User: The target is a thioredoxin family protein from Synergistota.

Target sequence: MNEREEAETVIDWTQGYSYEKYVAKGYGEEQDRQRRVDGRTIFSEAFLSAVRAVEKPVRLIAFAEVYCPDSVVAMPFVKKMAELNDRIHLAILPREHHVEELEAATGVARIPTFLFLDEEGVVRGKYVELPEELRQRIRESDSEERSMVVLEYRRGKHNALIEKDLIACLASF

Starting minibinder: QSEFERVLEIFKRFLKENGIPITLEAVREAYKKLLKADPEFKELVEKNYDDVGTAGGFLYYRLD

Folding the sequences together gives this model.
């Protein structure tokens, strides 16, 4: 278990962007979309309470691109984590030039991907692309149902599932 | 075939036929040109905006 869990992946998060610099990498319409979604994103009390309760340092690495609609929907939640709790340290890396690191860490180079590391650099939680419940629904769906589910997700209709998975990641600390 | 897959197929063909390299910058420029040149492509993109996004970056990502 440990050998496969610790796949000798070195991620240099010291080169990561702040949230502000991350958004600025998008083209104007991409920046505007992210800002609109940031402004309309509502956080549940369960999520806020779980984030506030974290007492151990967490290194949160987010692989994301401003042009990616799935990144747009999820990024406000990791931004909020870092804003709300000084123990949670967010670093944002582009997918560009990090495909091998993503594949080593999660088996796929998909975004957004959130890795929750402890003080020793051990990955304690992973969020890969979509909430697990949505990934399950997509696997069980025909083409038309998949399209509808993905559209609803990108419109923010399944934000509670994002929160559920992120809370589960924090529970490992 | 989903409509997003049709967008991607049309776009891939355009890139190939015009010898456009698969880099983010070249893909974004090609996307802009195709939107202007092909009303049917434009309509399809607009109908599927939440999947395709703006400025061609997500199409670049999905070419991989």
């Amino acid at each position: 278990m440990n050998e496969r869990e610790e796949a000798e992946t070195v991620i240099d998060w010291t080169q990561g962007y702040s949230y502000e610099k991350y958004v600025a990498k998008g083209y104007g319409e991409e920046q505007d979309r992210q800002r609109r979604v940031d402004g309309r994103t509502i956080f549940s009390e369960a999520f806020l309470s779980a984030v506030r309760a974290v007492e151990k340092p967490v290194r949160l690495i987010a692989f994301a691109e401003v042009y990616c609609p799935d990144s747009v929907v999820a990024m406000p939640f990791v931004k909020k984590m870092a804003e709300l709790n000084d123990r949670i340290h967010l670093a944002i890396l582009p997918r560009e030039h990090h495909v091998e690191e993503l594949e080593a860490a999660t088996g796929v180079a998909r975004i957004p991907t959130f890795l929750f590391l402890d003080e020793e650099g051990v990955v304690r939680g992973k969020y890969v692309e979509l909430p697990e419940e949505l990934r399950q629904r997509i696997r069980e769906s025909d083409s038309e149902e998949r399209s509808m589910v993905v559209l609803e997700y990108r419109r923010g209709k399944h934000n509670a599932l994002i929160e559920k998975d992120l809370i589960a990641c924090l529970a490992s600390f | 075939q989903s409509e997003f897959e049709r967008v991607l197929e049309i776009f891939k063909r355009f890139l190939k036929e015009n010898g456009i390299p698969i880099t983010l910058e070249a893909v974004r420029e090609a996307y802009k040109k195709l939107l202007k040149a092909d009303p049917e492509f434009k309509e399809l993109v607009e109908k599927n905006y939440d999947d395709v996004g703006t400025a061609g970056g997500f199409l670049y990502y999905r070419l991989d």

All structures and outcomes here are computed predictions, with no experimental measurement behind them.

What does G57W do?

Reply: Predicted affinity falls, so the starting design stays the baseline. The binder's Gly57, in helix 4, only grazes target Glu30 and Tyr67. With tryptophan there, the binder cannot be placed reliably, which suggests too little room for a large ring.

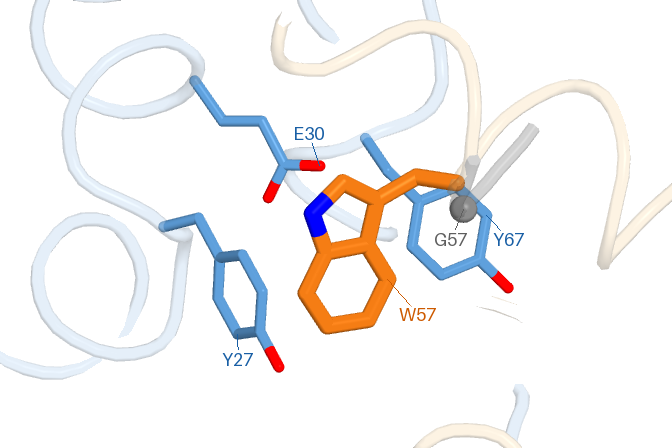
G57W laid onto the baseline pose, with the old residue gray, the new one orange, and target Tyr27, Glu30 and Tyr67 blue. The close-ups each come from a single predicted structure, whose polar contacts are dashed; the description keeps to bonds found in a majority of the models.

User: What about G53E, in the same helix?

Reply: The swap is computed to be neutral and is not kept. Gly53 brushes target Arg33, whereas the glutamate rests against target Glu29. Binder Lys32 gains a salt bridge to that same Glu29, but binder Asp50 and Asp51 lose theirs to target Arg155 and Arg154, so gains and losses may cancel.

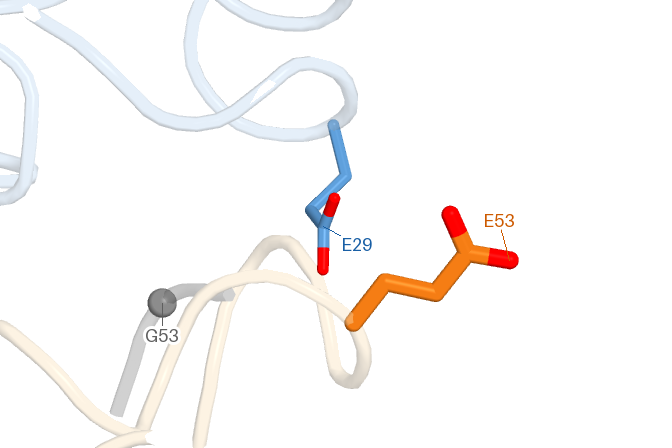
G53E beside target Glu29, with the old binder laid onto the new pose.

User: And D51E?

Reply: Predicted affinity holds about level, and Asp51 stays. This binder loop residue forms a salt bridge with target Arg154, while the longer glutamate only skims target Pro69, Ser147 and Arg154. That bridge seems to contribute little.

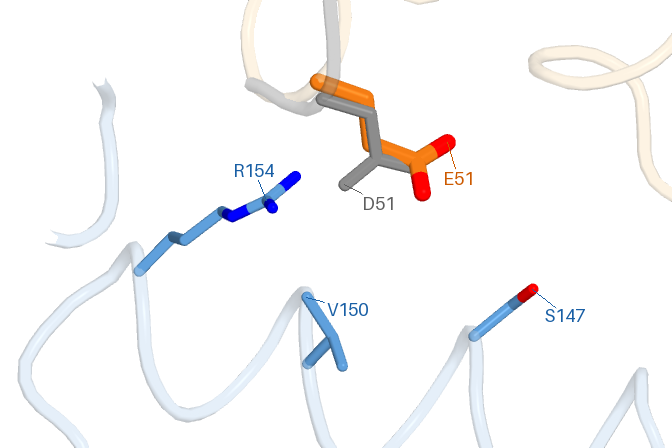
D51E with target Ser147, Val150 and Arg154.

User: How does D64E fare?

Reply: This mutant is about as good a predicted binder as the baseline, which stands. Asp64, at the binder's C-terminus, pairs with target Arg95. Glutamate keeps the charge but finds no lasting partner, so this pairing also looks dispensable.

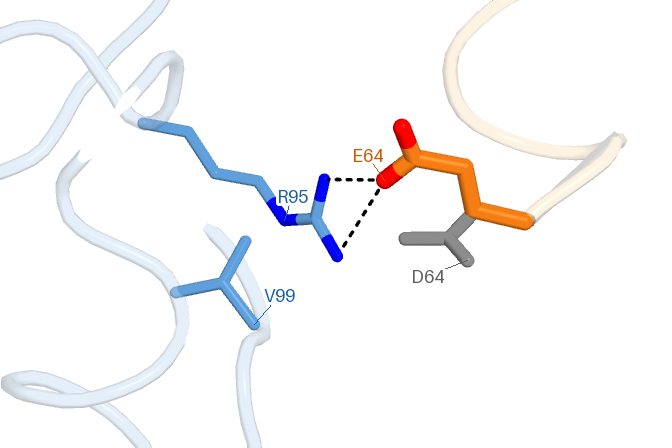
D64E with target Arg95 and Val99.

User: What happens with Y61W?

Reply: It gives a poorer predicted binder and is dropped. Tyr61, in binder helix 4, lies against target Tyr67, Arg95, Arg110 and Ile111, hydrogen bonding to Arg110 and the backbone of Ile111. The mutant has no dependable pose. Tryptophan is bulkier and lacks the hydroxyl, so it probably cannot reproduce that fit.

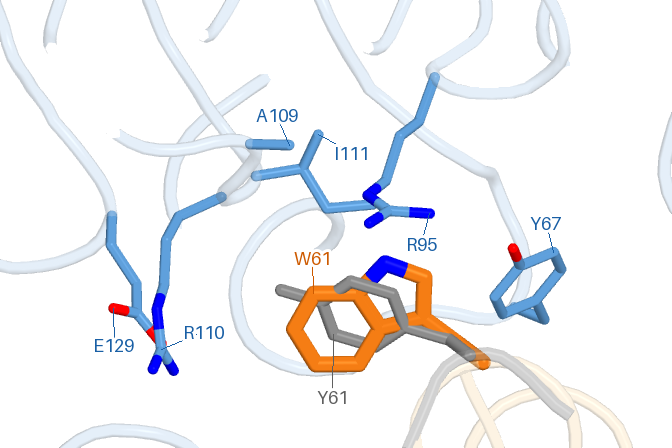
Y61W among target Tyr67, Arg95, Ala109, Arg110, Ile111 and Glu129.

User: What does D64L do?

Reply: Predicted affinity hardly moves, and the baseline is unchanged. Leucine trades the salt bridge with target Arg95 for a glancing contact. Elsewhere, binder Tyr49 picks up target Arg33 and Pro69, while binder Tyr60 loses its hydrogen bond to target Glu96. The terminus apparently does not need an acidic side chain.

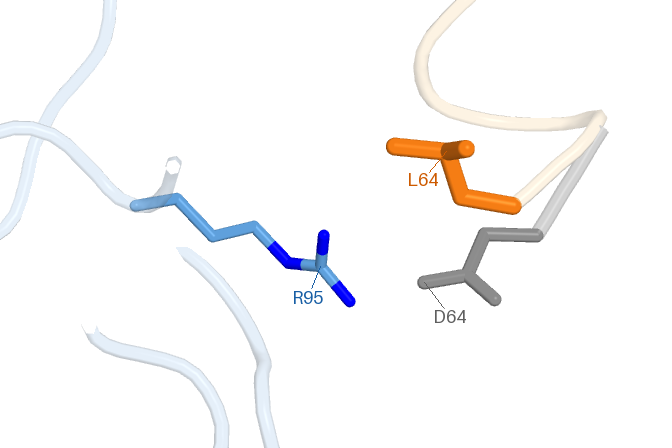
D64L beside target Arg95.

User: And F58A?

Reply: Predicted affinity rises, and this mutant becomes the baseline. Phe58, in binder helix 4, contacts target Tyr67, Cys68, Pro69 and Arg154, of which alanine keeps only Pro69. The binder shifts, and its Asp51 leaves target Arg154 to lie against Arg33 and form a salt bridge with Arg36. Despite its contacts, the ring may have held the binder away from a better position.

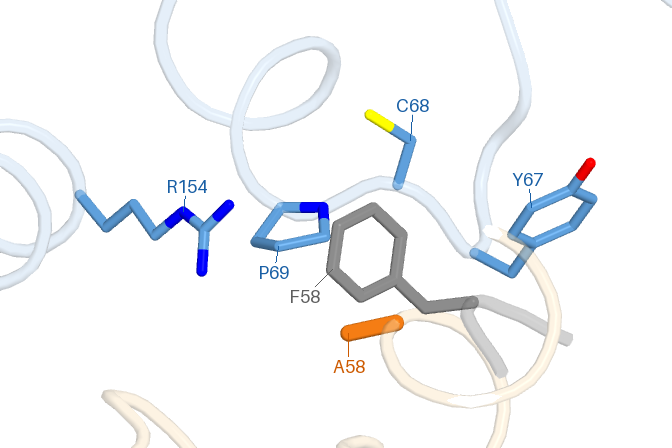
F58A with target Tyr67, Cys68, Pro69 and Arg154.

User: What does L24R do on that background?

Reply: It is computed to be strongly favorable and is carried forward. Leu24, in binder helix 2, leans on target Tyr67. Arginine keeps that contact, adds target Tyr27 and forms a salt bridge with target Glu30, while binder Arg28 switches from Glu30 to target Glu29. Arginine likely suits this patch because its long stem can lie along the rings while its charged tip reaches the acid.

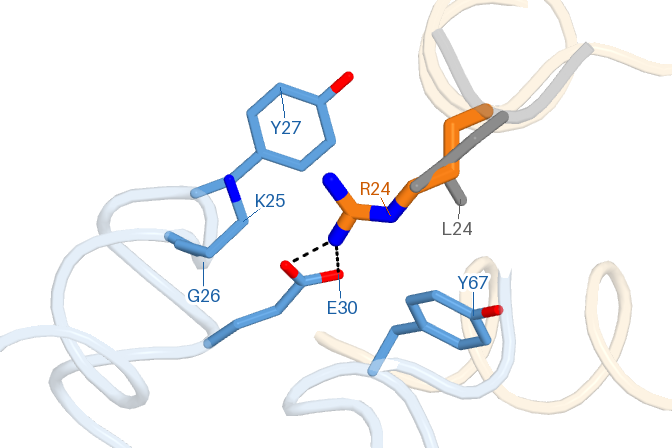
L24R with target Lys25, Gly26, Tyr27, Glu30 and Tyr67.

User: How about R24Y/G53K?

Reply: Predicted affinity falls sharply, and neither swap is kept. In the baseline, binder Arg24 pairs with target Glu30, and Gly53 just reaches target Glu29. The mutant's placement is too uncertain to read contacts from. Tyrosine cannot make that salt bridge, which is a plausible cause, but the lysine could also be responsible.

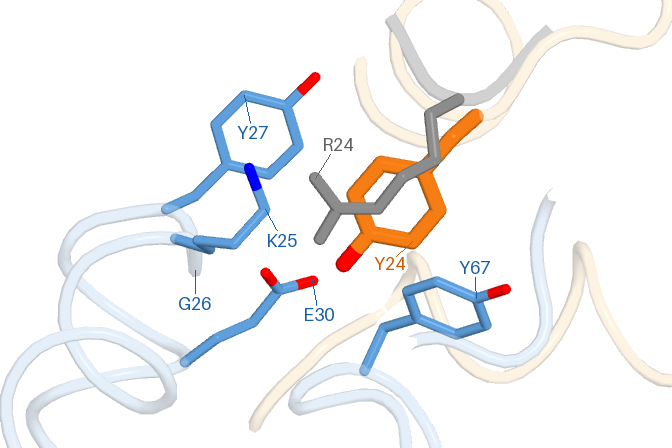
R24Y laid onto the baseline pose, with target Lys25, Gly26, Tyr27, Glu30 and Tyr67.

User: What comes of S2I/T54M?

Reply: This is a much poorer predicted binder, so the baseline stands. Ser2, near the binder's N-terminus, contacts target Glu144 and hydrogen bonds to Ser147, whereas isoleucine sits against target Ser143 and Arg146. In binder helix 4, methionine keeps Thr54's packing with target Glu29 and Arg33 but loses the Glu30 contact and the hydrogen bond to Arg33. The pose shifts too, and binder Asp50 loses its salt bridge to Arg33. Both swaps remove a hydroxyl, and either loss could matter.

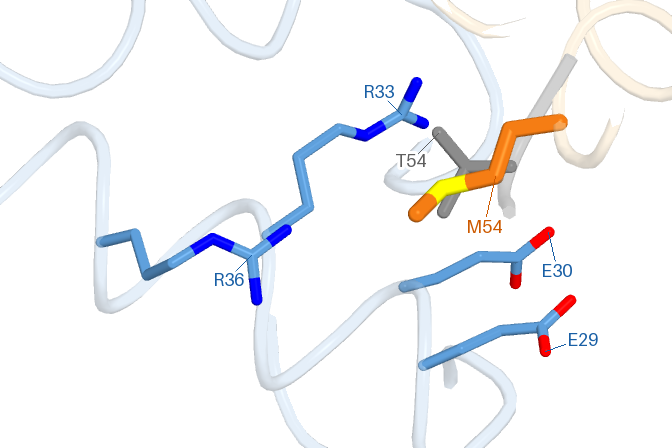
T54M with target Glu29, Glu30, Arg33 and Arg36.

User: And F4E/D64Q?

Reply: The pair is computed to be favorable, and both swaps join the baseline. Phe4, in binder helix 1, rests on target Ser147, which glutamate only brushes. Gln64 gives up the salt bridge to target Arg95 for a faint contact. These contacts do not explain the gain, and neither swap can be credited alone.

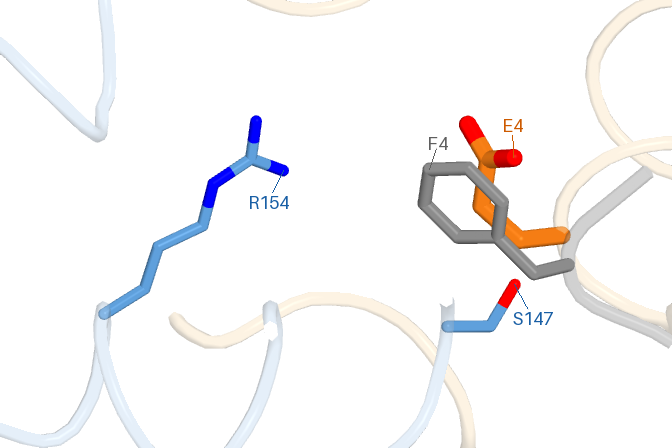
F4E with target Ser147 and Arg154.

User: What does E25R do?

Reply: Predicted affinity is essentially unchanged, so Glu25 stays. Either side chain at this position in binder helix 2 makes only slight contact with target Tyr27. It seems too peripheral for a charge reversal to register.

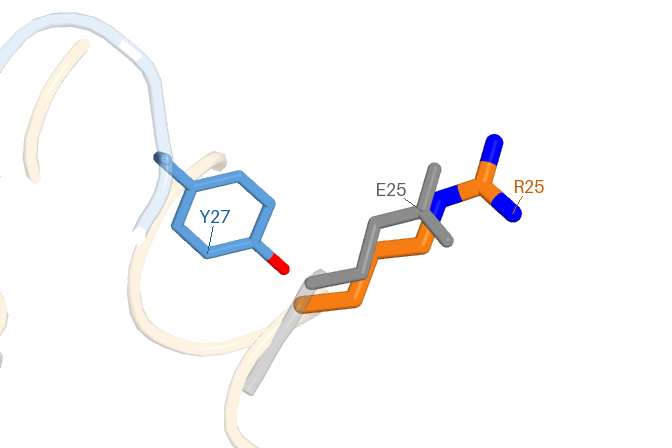
E25R beside target Tyr27.

User: What about A58F?

Reply: Restoring phenylalanine is computed to be strongly unfavorable, and alanine stays. The ring keeps alanine's contact with target Pro69 and adds Arg154. However, binder Ser2 loses target Glu144 and Ser147, and binder Tyr61 loses target Cys68. Although other contacts form, this agrees with F58A in suggesting that bulk here disturbs the wider fit.

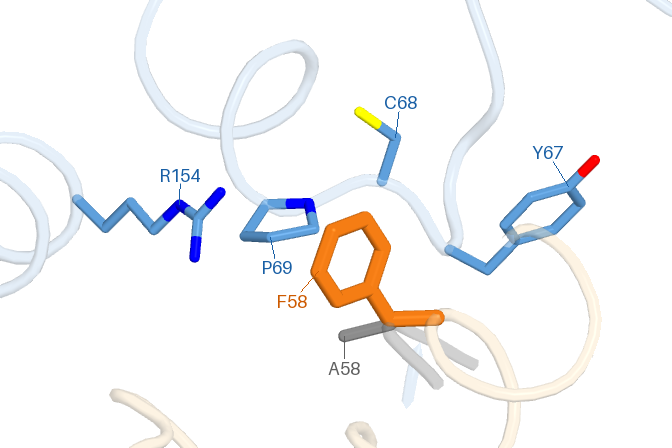
A58F with target Tyr67, Cys68, Pro69 and Arg154.

User: How does R28N/D51N fare?

Reply: Predicted affinity falls steeply, and the mutant is set aside. In binder helix 2, Asn28 still meets target Tyr27 but lacks arginine's salt bridge to target Glu29. In the binder's loop, Asn51 loses the bridge to target Arg36 and only skims that residue, Glu29 and Arg33. Removing complementary charges is the likely cost, though the share of each swap is unknown.

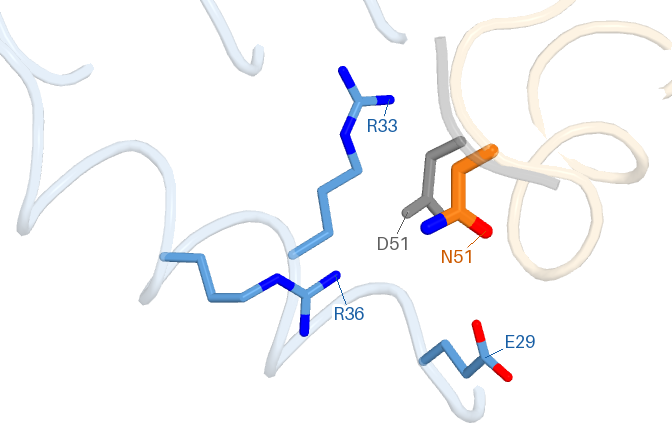
D51N with target Glu29, Arg33 and Arg36.

User: And R24P?

Reply: The mutant is a poorer predicted binder, so Arg24 remains. Proline holds no persistent contact, giving up target Tyr27, Tyr67 and Glu30, and it may also strain helix 2. Binder Arg28 moves from target Glu29 to Glu30 and Tyr67, perhaps covering part of the loss.

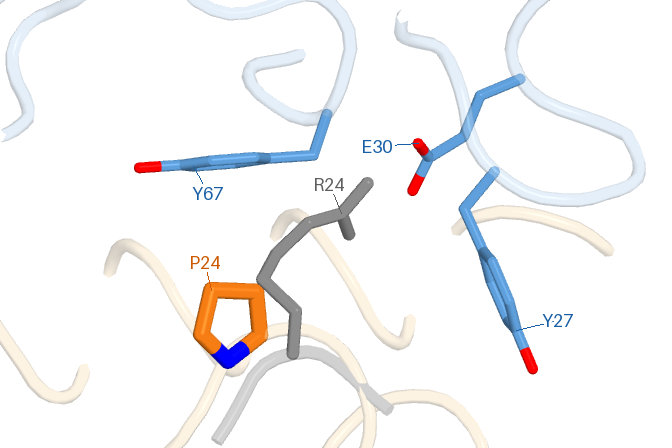
R24P with target Tyr27, Glu30 and Tyr67.

User: What happens with R28K/G57N?

Reply: Together they are computed to be highly unfavorable, and neither is kept. Lys28 retains the positive charge but loses arginine's hold on target Tyr27 and Glu29. Asn57 goes beyond glycine's light contacts, lying against target Tyr27 and hydrogen bonding to Glu30. The binder shifts, its Arg24 loses the salt bridge to target Glu30, and its Ser2 loses target Glu144 and Ser147. Asparagine may compete with Arg24, or lysine may be a poor substitute for arginine; this mutant cannot separate the two.

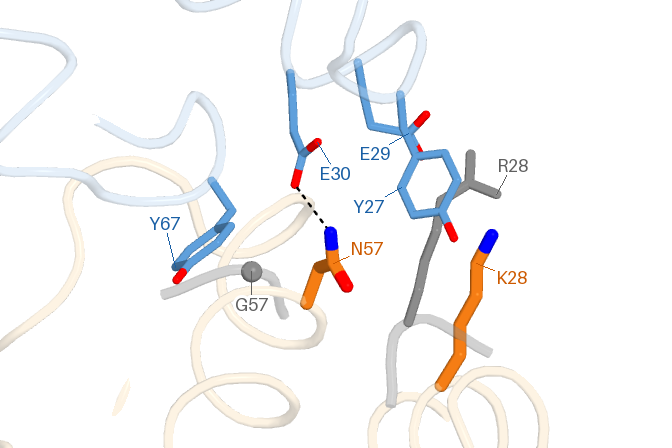
R28K/G57N with target Tyr27, Glu29, Glu30 and Tyr67.

User: Which design comes out best overall?

Reply: It is the one carrying F4E/L24R/F58A/D64Q, a far better predicted binder than the start, with a confidently modelled interface.

Final sequence: QSEEERVLEIFKRFLKENGIPITREAVREAYKKLLKADPEFKELVEKNYDDVGTAGGALYYRLQ

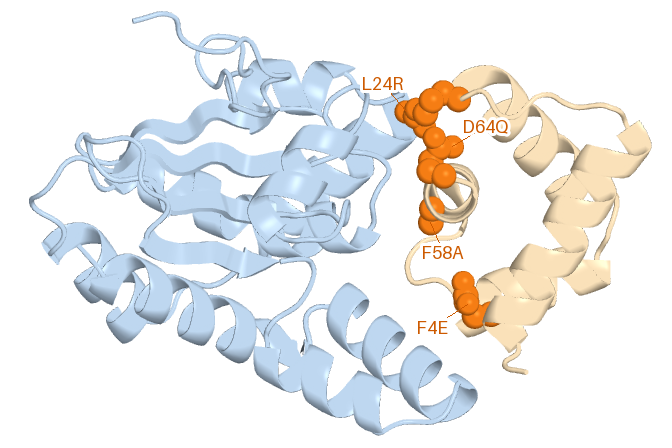
The whole final complex, with the target pale blue, the binder pale orange and the side chains that differ from the start as orange spheres.

User: What does this target want from a binder?

Reply: The predictions favor arginines at binder positions 24 and 28, which lie against target Tyr27 and pair with target Glu30 and Glu29, respectively. The evidence is firmest for Arg24, since position 28 changes only alongside other swaps. Opposite the target's basic residues, the best design places Asp50 and Asp51, which bridge to target Arg33 and Arg36.

In binder helix 4, the predictions favor small residues, Gly57 and Ala58, close to target Tyr67 and Pro69. They also favor Tyr61, which fits against target Tyr67, Cys68 and Ile111 and hydrogen bonds to the Ile111 backbone. Binder Thr54 and Ser2 hydrogen bond to target Arg33 and Ser147 and look worth keeping, though they are tested only together. Binder Glu4 and Gln64 are likewise favored as a pair, while the single swaps at 25, 53 and 64 make little difference.

The changes to avoid, by these predictions, are large rings at binder positions 57 and 58, tryptophan at 61, and swaps that break the salt bridges from helix 2 to the target's glutamates.